# Side-chain swaps in an antibody against isomaltosyltransferase

The target came from the isomaltosyltransferase (ctsY) of Sporosarcina globispora: VEYEAEFGVQSGVSTNTNHAGYTGTGFVDGFETLGDNVAFDVSVKAAGTYTMKVRYSSGAGNGSRAIYVNNTKVTDLALPQTTSWDTWGTATFSVSLSTGLNTVKVSYDGTSSLGINFDNIAIV

The starting binder was an antibody Fv, with heavy and light variable domains: VH: QVQLQESGPGLVKPSETLSLTCTVSGFSITQYDVHWVRQAPGKGLEWLGVIWQSGQTDYNTPFTSRLTISVDTSKNQFSLKLSSVTAADTAVYYCARQIWGFNYGPFDYWGQGTLVTVSS VL: EIVLTQSPDFQSVTPKEKVTITCRASQSIGSDLHWYQQKPDQSPKLLIKRASQSISGIPSRFSGSGSGTDFTLTINSLEAEDAATYYCHQSHRRPLTFGQGTKLEIK

Co-folded model of the target and the binder:
């Protein structure tokens, strides 16, 4: 299941459509201030380690965003440069999820870098 | 304090290369992207291009053969070179900072601009 | 490329009046339209981002509206220092383009 960024709970960020190739109705940009994020309610049937992926664009260079699960930071996800702002990449990470509902955030925090365009997140 | 300051020769002869420097302070060029924009006397604004942190550039189409934008991260400086200039290149040249979190404008801080006159 | 056409090119205005400037895009640009003010011999200053979003430090009398192809900058209760040239700017597609400008002068 894919979770579209524009339908997540947005804090400090906004939806844009100025680059083609996004899924759904847009993508999220505007990670301007520390703490800006998009949050998702991710439900799993069993506790365990899951592989998740982020679809993104990072045309200026190698970017990064922090991933939080249930308000605990789990990684600084590297978002390698895409060939342009008109192309989309994927980055994967492993995360431990509890049975049932988990809040997963893609956040701009003190270790994050660059502007990026965030399209969706998914369990692989 | 965020500041951008353009500098360079104010007079350039036709067919020569216009060369400008934008020195920035109050922010790191590893955090923000800086664009070049020009304005012919009495006219509107024209976007020239940008250099991304990766070293890749995006130039406005009419300038792709004449324009070189570069960066020196150790000096917090951007440079613009425009070759084979004509009188049509007479303009005030600005460097402008892209607002945080976006990839194409808007521009939240601008230098004061420097007038370059191309005169034979 | 996306052409932005402003209207009017020039307007003579009286303090305290409401002033409206329009910008029309040659194709839809969503909300990727920004407004700048430029006073004589000064660099442009960002007033409004993303059609209607405010910028810290800009007086509240400036507001923007619109989406798609038709956009408006409104100055509620014009002040004398608002005499300037105003430009719209699109960030939807390369090359980035600006409108031709609208010059406001005080009567």
């Amino acid at each position: 299941v894919e979770y579209e960024a524009e339908f997540g709970v947005q804090s400090g960020v906004s939806t844009n459509t100025n680059h083609a190739g996004y899924t759904g109705t847009g993508f999220v940009d505007g990670f301007e201030t520390l703490g800006d994020n998009v949050a998702f309610d991710v439900s799993v049937k069993a506790a365990g380690t899951y592989t998740m992926k982020v679809r993104y664009s990072s045309g200026a260079g190698n970017g990064s965003r922090a991933i939080y699960v249930n308000n605990t930071k789990v990684t600084d996800l590297a978002l390698p440069q895409t060939t342009s702002w008109d192309t989309w990449g994927t980055a994967t990470f492993s995360v431990s999820l509890s049975t049932g509902l988990n809040t997963v955030k893609v956040s701009y925090d003190g270790t994050s870098s660059l502007g990026i365009n965030f399209d969706n997140i998914a369990i692989v | 304090q965020v500041q951008l300051q353009e500098s360079g020769p104010g007079l350039v002869k036709p067919s020569e290369t216009l060369s400008l420097t934008c020195t920035v302070s109050g922010f790191s060029i590893t955090q923000y992207d800086v664009h070049w924009v020009r304005q012919a006397p009495g006219k509107g604004l024209e976007w020239l291009g940008v250099i991304w942190q990766s070293g890749q550039t995006d130039y406005n189409t009419p300038f792709t053969s004449r324009l070189t934008i570069s960066v020196d991260t150790s000096k917090n400086q951007f440079s613009l070179k425009l070759s084979s200039v004509t009188a049509a290149d007479t303009a005030v040249y600005y460097c402008a900072r892209q607002i945080w979190g976006f990839n194409y404008g808007p521009f939240d801080y601008w230098g004061q601009g420097t007038l370059v006159t191309v005169s034979s | 490329e996306i052409v932005l056409t402003q209207s009017p090119d020039f307007q003579s205005v009286t303090p305290k009046e409401k002033v409206t400037i329009t910008c029309r895009a040659s194709q839809s640009i969503g909300s990727d339209l920004h407004w700048y003010q430029q006073k004589p011999d000064q660099s442009p200053k960002l007033l409004i981002k993303r059609a209607s979003q405010s910028i810290s430090g800009i007086p509240s009398r400036f507001s923007g509206s619109g989406s798609g192809t038709d956009f408006t900058l409104t100055i509620n209760s014009l002040e004398a220092e608002d005499a300037a040239t105003y430009y719209c700017h699109q960030s939807h597609r390369r090359p980035l383009t600006f409108g031709q400008g609208t010059k406001l002068e005080i009567k």

The target site was mostly loops, flanked by strands. It offered polar side chains such as N18, H19 and Q81, the acids D29 and E32, small residues at G30 and A60, and hydrophobic surface at W85 and L114.

Binder residues are marked heavy or light, and numbered sequentially along each chain. The template is the best design so far. All structures and binding outcomes here were computed, and none was checked by experiment.

Design 1. The swaps were heavy W52M in CDR-H2, heavy N103W in CDR-H3 and light H92F in CDR-L3. The starting template had no reliable pose, so its contacts were unknown. What the swaps produced was weaker predicted binding. The new design could not be placed reliably either, leaving no contacts to explain the drop.

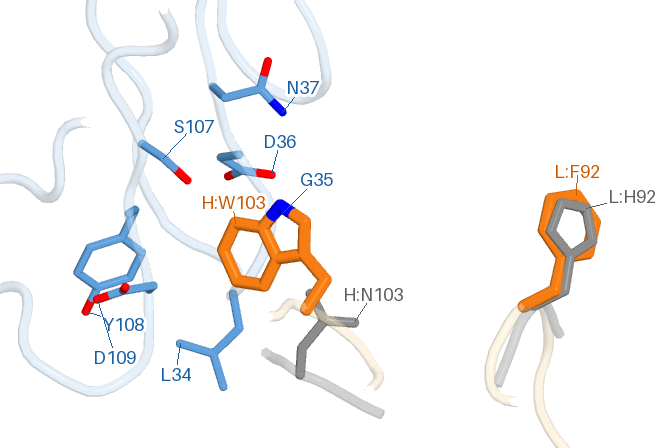
Heavy N103W and light H92F near target D36, N37 and Y108, with the old binder overlaid on the new pose, old side chains gray, new ones orange and target residues blue. Dashes in these pictures mark polar contacts in a single prediction; the text counts only contacts that most of the models share.

Design 2. Heavy W100K in CDR-H3 came with light D32Q in CDR-L1 and light H92L, again replacing residues with unknown contacts. Introducing them lowered predicted binding. The pose stayed uncertain, and no single swap could be blamed.

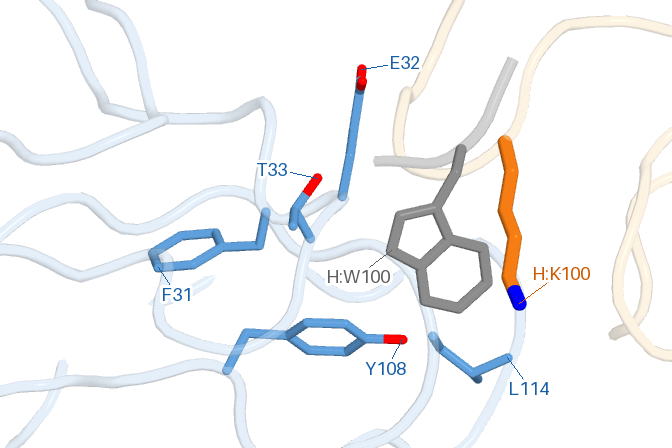
Heavy W100K near target E32, Y108 and L114.

Design 3. Heavy G101T and Y104F, both in CDR-H3, joined light H92Y on the same template. Following these swaps, the binder was predicted to hold the target less tightly. No dependable pose emerged to show why.

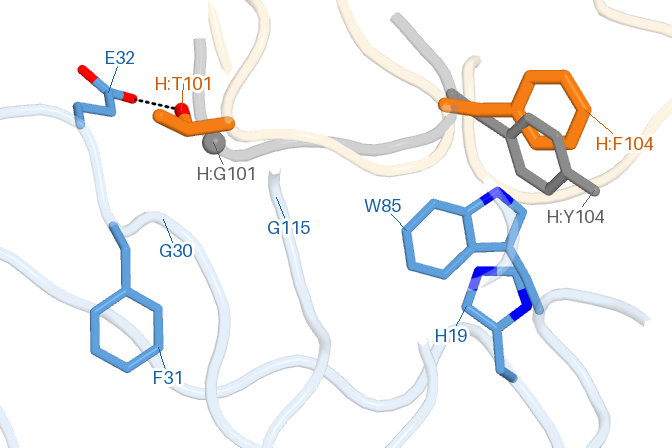
Heavy G101T and Y104F near target H19, G30, E32 and W85.

Design 4. Heavy Q31S in CDR-H1, heavy I99W and W100L in CDR-H3, and light H92Y also replaced residues with no known partners. Predicted binding improved, and this became the template. There was now a defined pose, in which heavy W99 lay against target E32 and hydrogen-bonded to it. Light Y92 rested on target T17 and N18, with a hydrogen bond to the former and a backbone hydrogen bond to the latter. Heavy L100 only grazed target E32 and Y108, and heavy S31 made no consistent contact. The new aromatics, able both to pack and to donate hydrogen bonds, plausibly suited this polar surface. Neither was tested alone, however, and light Y92 had not been enough in design 3.

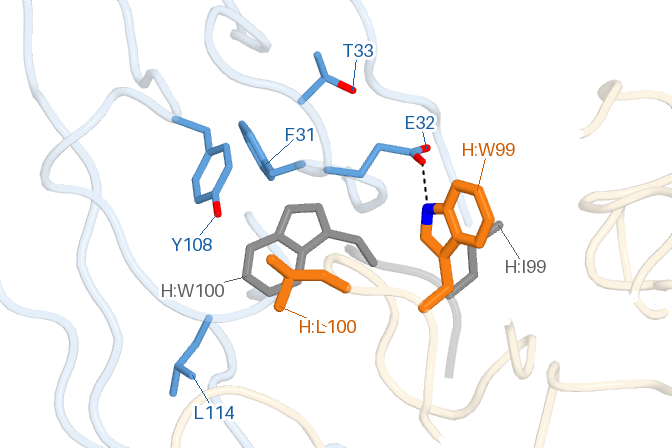
Heavy W100L and I99W near target E32, Y108 and L114.

Design 5. Heavy W99I and light Y92H replaced the aromatics touching target E32, T17 and N18, while light K49Q replaced a framework lysine that formed a salt bridge with target E32. Predicted binding afterward was far weaker, and the pose became uncertain. Taking both a positive charge and an indole donor away from the same acid may have been costly, though the tyrosine swap could also have contributed.

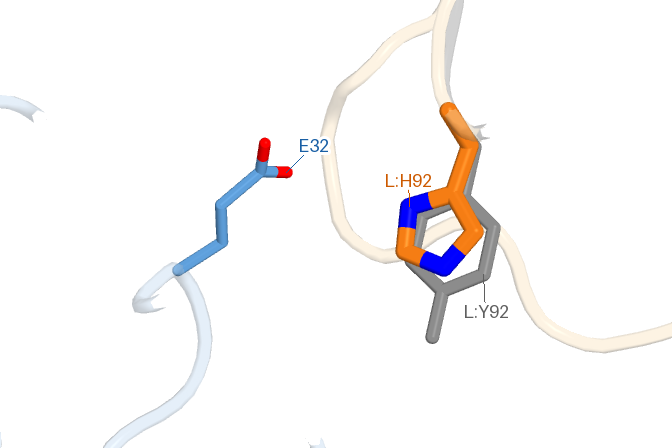
Light Y92H, with the old binder overlaid on the new pose and target E32 drawn.

Design 6. Heavy S54N in CDR-H2 accompanied the reversions heavy W99I, heavy L100W and light Y92H, which replaced the contact residues from design 4. Heavy S54 had hydrogen-bonded to target Q81 and, backbone to backbone, to target A60. The result was far weaker predicted binding, with no settled pose. Undoing most of design 4 was a likely cause, but the effect of the asparagine could not be separated.

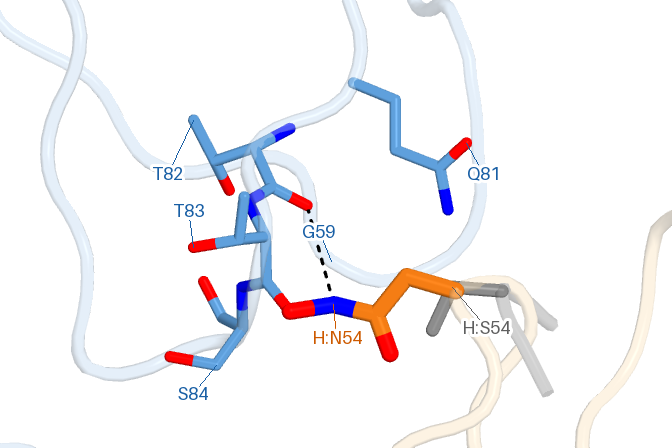
Heavy S54N near target G59 and Q81, with the old binder overlaid on the new pose.

Design 7. Heavy S54I changed the serine bonded to target A60 and Q81, and light K49Y changed the lysine paired with target E32. Introducing them sharply lowered predicted binding and left no trustworthy pose. Isoleucine has no hydroxyl and tyrosine no positive charge, so either swap could have broken a useful polar link.

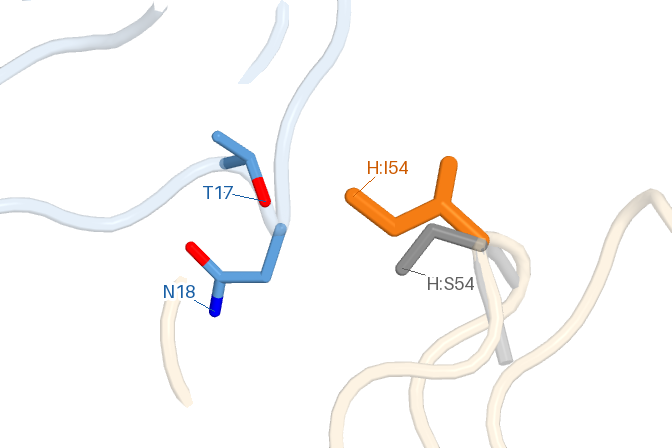
Heavy S54I, with the old binder overlaid on the new pose and target T17 and N18 drawn.

Design 8. Heavy S54T added a methyl to that same serine, and heavy F102W enlarged a CDR-H3 ring that leaned on target E32. Following these swaps, the binder was expected to bind far less tightly. Its placement was unresolved. Threonine kept a hydroxyl and tryptophan kept an aromatic face, so crowding at one or both positions was a reasonable guess.

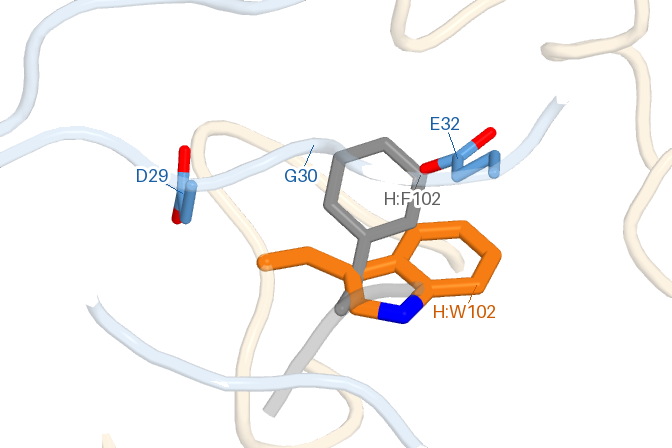
Heavy F102W near target D29, G30 and E32.

Design 9. Heavy Q53T in CDR-H2 was paired with heavy F102Y. The glutamine had touched target L114 and shared a backbone hydrogen bond with target A60, while the phenylalanine lay against target E32. With this pair, predicted binding improved, giving a new template. Heavy T53 kept the backbone link and added a hydrogen bond to the target A60 backbone. Heavy Y102 packed against target G30 and E32 and hydrogen-bonded to the latter. Each swap supplied a hydroxyl near an acceptor, so either or both may have helped.

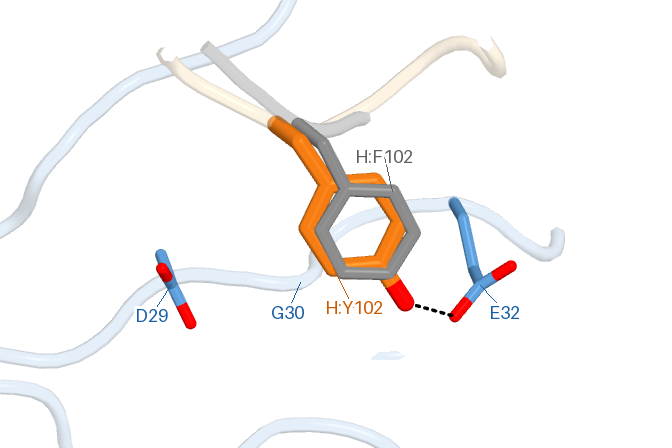
Heavy F102Y near target D29, G30 and E32.

Design 10. Heavy N103T replaced an asparagine that hydrogen-bonded to target N18, H19 and N117 and sat against target W85 and N117. Predicted binding after this lone swap was far weaker, and the pose was no longer reliable. Threonine branches close to the backbone, and that shape may have fitted poorly among these neighbors.

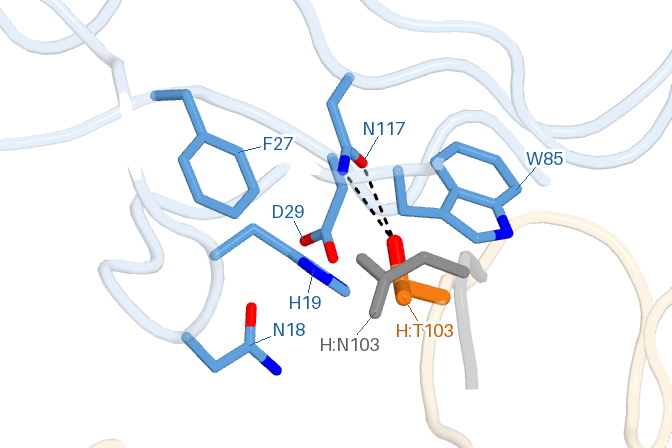
Heavy N103T near target N18, H19, W85 and N117.

Design 11. Heavy W52I replaced a tryptophan resting on target A60 and W85. What it produced was far weaker predicted binding, without a clear pose. Isoleucine is also hydrophobic, which suggested that the broad, flat shape of the indole mattered here.

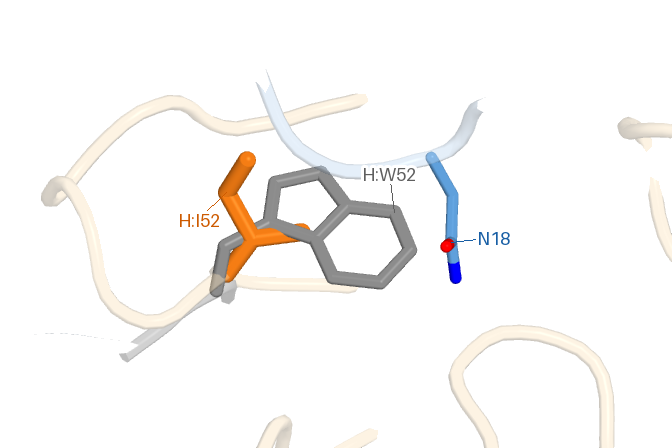
Heavy W52I, with the old binder overlaid on the new pose and target N18 drawn.

Design 12. Heavy N103S shortened the asparagine that contacted target N18, H19, W85 and N117. Introducing it greatly raised predicted binding, and this became the template. Heavy S103 hydrogen-bonded to target H19 and nestled against target H19 and W85. Elsewhere, heavy Y102 gained packing against target D29, while heavy Y104 lost its contact with target H19 and light R50 lost its salt bridge to target D29. Given those losses, the contacts alone did not explain the gain. Perhaps the space was tight, and serine fitted more easily than the longer asparagine or the branched threonine.

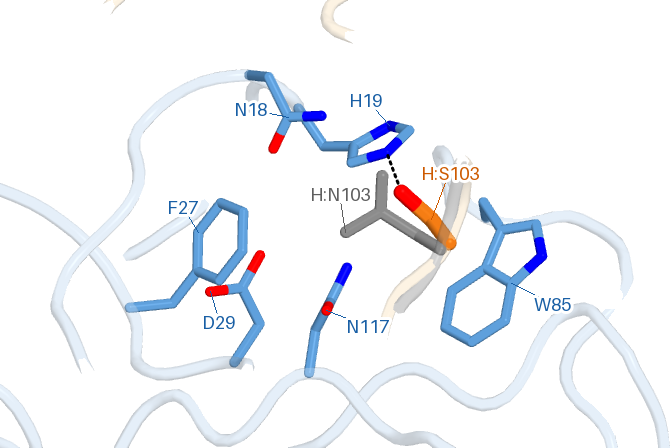
Heavy N103S near target N18, H19, W85 and N117.

Design 13. Heavy T53W replaced the threonine hydrogen-bonded to the backbone of target A60. Following this swap, the binder was predicted to bind less tightly. The tryptophan spread across target A60, G61, N62 and L114, while heavy S31 gained contact with target L114 and light Y92 with target T17. Heavy W53 still hydrogen-bonded to the target A60 backbone, but the backbone-to-backbone link was gone. That pairing may have been worth more than the added packing.

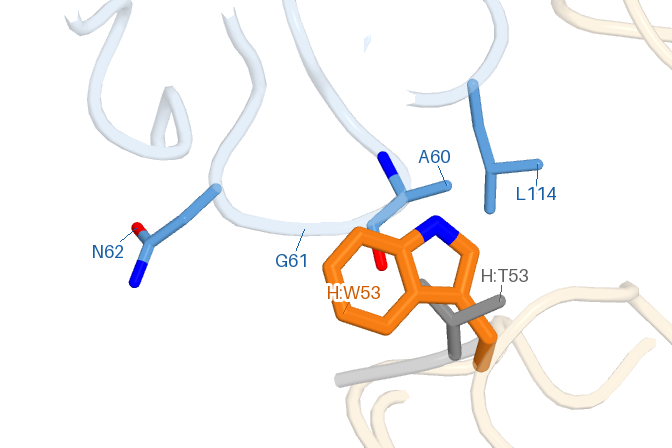
Heavy T53W near target A60, G61, N62 and L114.

Design 14. Heavy D33F in CDR-H1 came with heavy W52V, heavy G101H and light Y92Q. Heavy D33 had only brushed target A60, heavy W52 had covered target A60 and W85, and heavy G101 had paired backbones with target G30. Light Y92 had held target N18 through packing and a backbone hydrogen bond. Predicted binding suffered badly, and no reliable pose remained. Design 11 made the lost tryptophan a suspect, although any of the other swaps could have added to the damage.

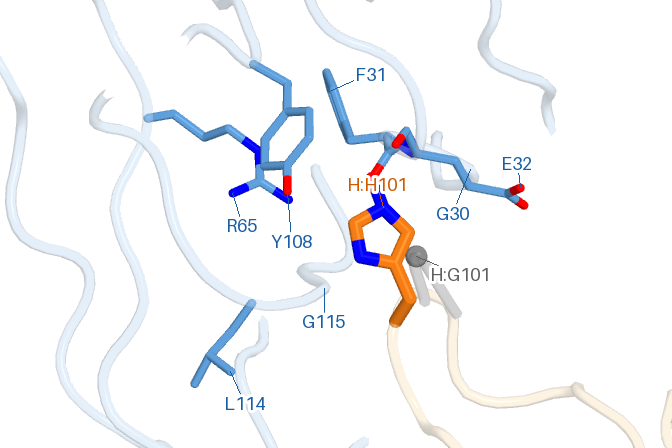
Heavy G101H near target G30, F31 and E32.

Design 12 was the best overall, with far stronger predicted binding than the start and a confidently modelled interface. It carried heavy Q31S, Q53T, I99W, W100L, F102Y and N103S, plus light H92Y: VH: QVQLQESGPGLVKPSETLSLTCTVSGFSITSYDVHWVRQAPGKGLEWLGVIWTSGQTDYNTPFTSRLTISVDTSKNQFSLKLSSVTAADTAVYYCARQWLGYSYGPFDYWGQGTLVTVSS VL: EIVLTQSPDFQSVTPKEKVTITCRASQSIGSDLHWYQQKPDQSPKLLIKRASQSISGIPSRFSGSGSGTDFTLTINSLEAEDAATYYCHQSYRRPLTFGQGTKLEIK

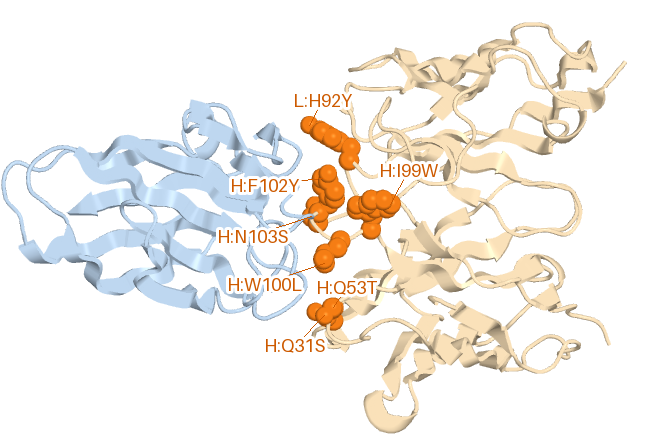
The whole final complex, with the target pale blue, the binder pale orange and side chains that differ from the start as orange spheres.

The predictions favored a binder that surrounded target E32 with hydrogen-bonding aromatics at heavy W99 and Y102 and a positive charge at light K49. Heavy W52 laid a broad ring against target A60 and W85, and heavy L100 met target L114. Light Y92 held target N18, while light D32 hydrogen-bonded to target N16. Of these positions, only heavy 52 was tested alone, so the other preferences rest on contacts and grouped swaps.

Between the large side chains, the predictions favored small ones: heavy T53 and S54 along the backbone of target A60, heavy G101 against target G30, and especially heavy S103 beside target H19 and W85. The clearest things to avoid were isoleucine at heavy 52, tryptophan at heavy 53 and threonine at heavy 103. Grouped swaps also argued, less firmly, against enlarging heavy 54 or 101 and against removing the charge at light 49.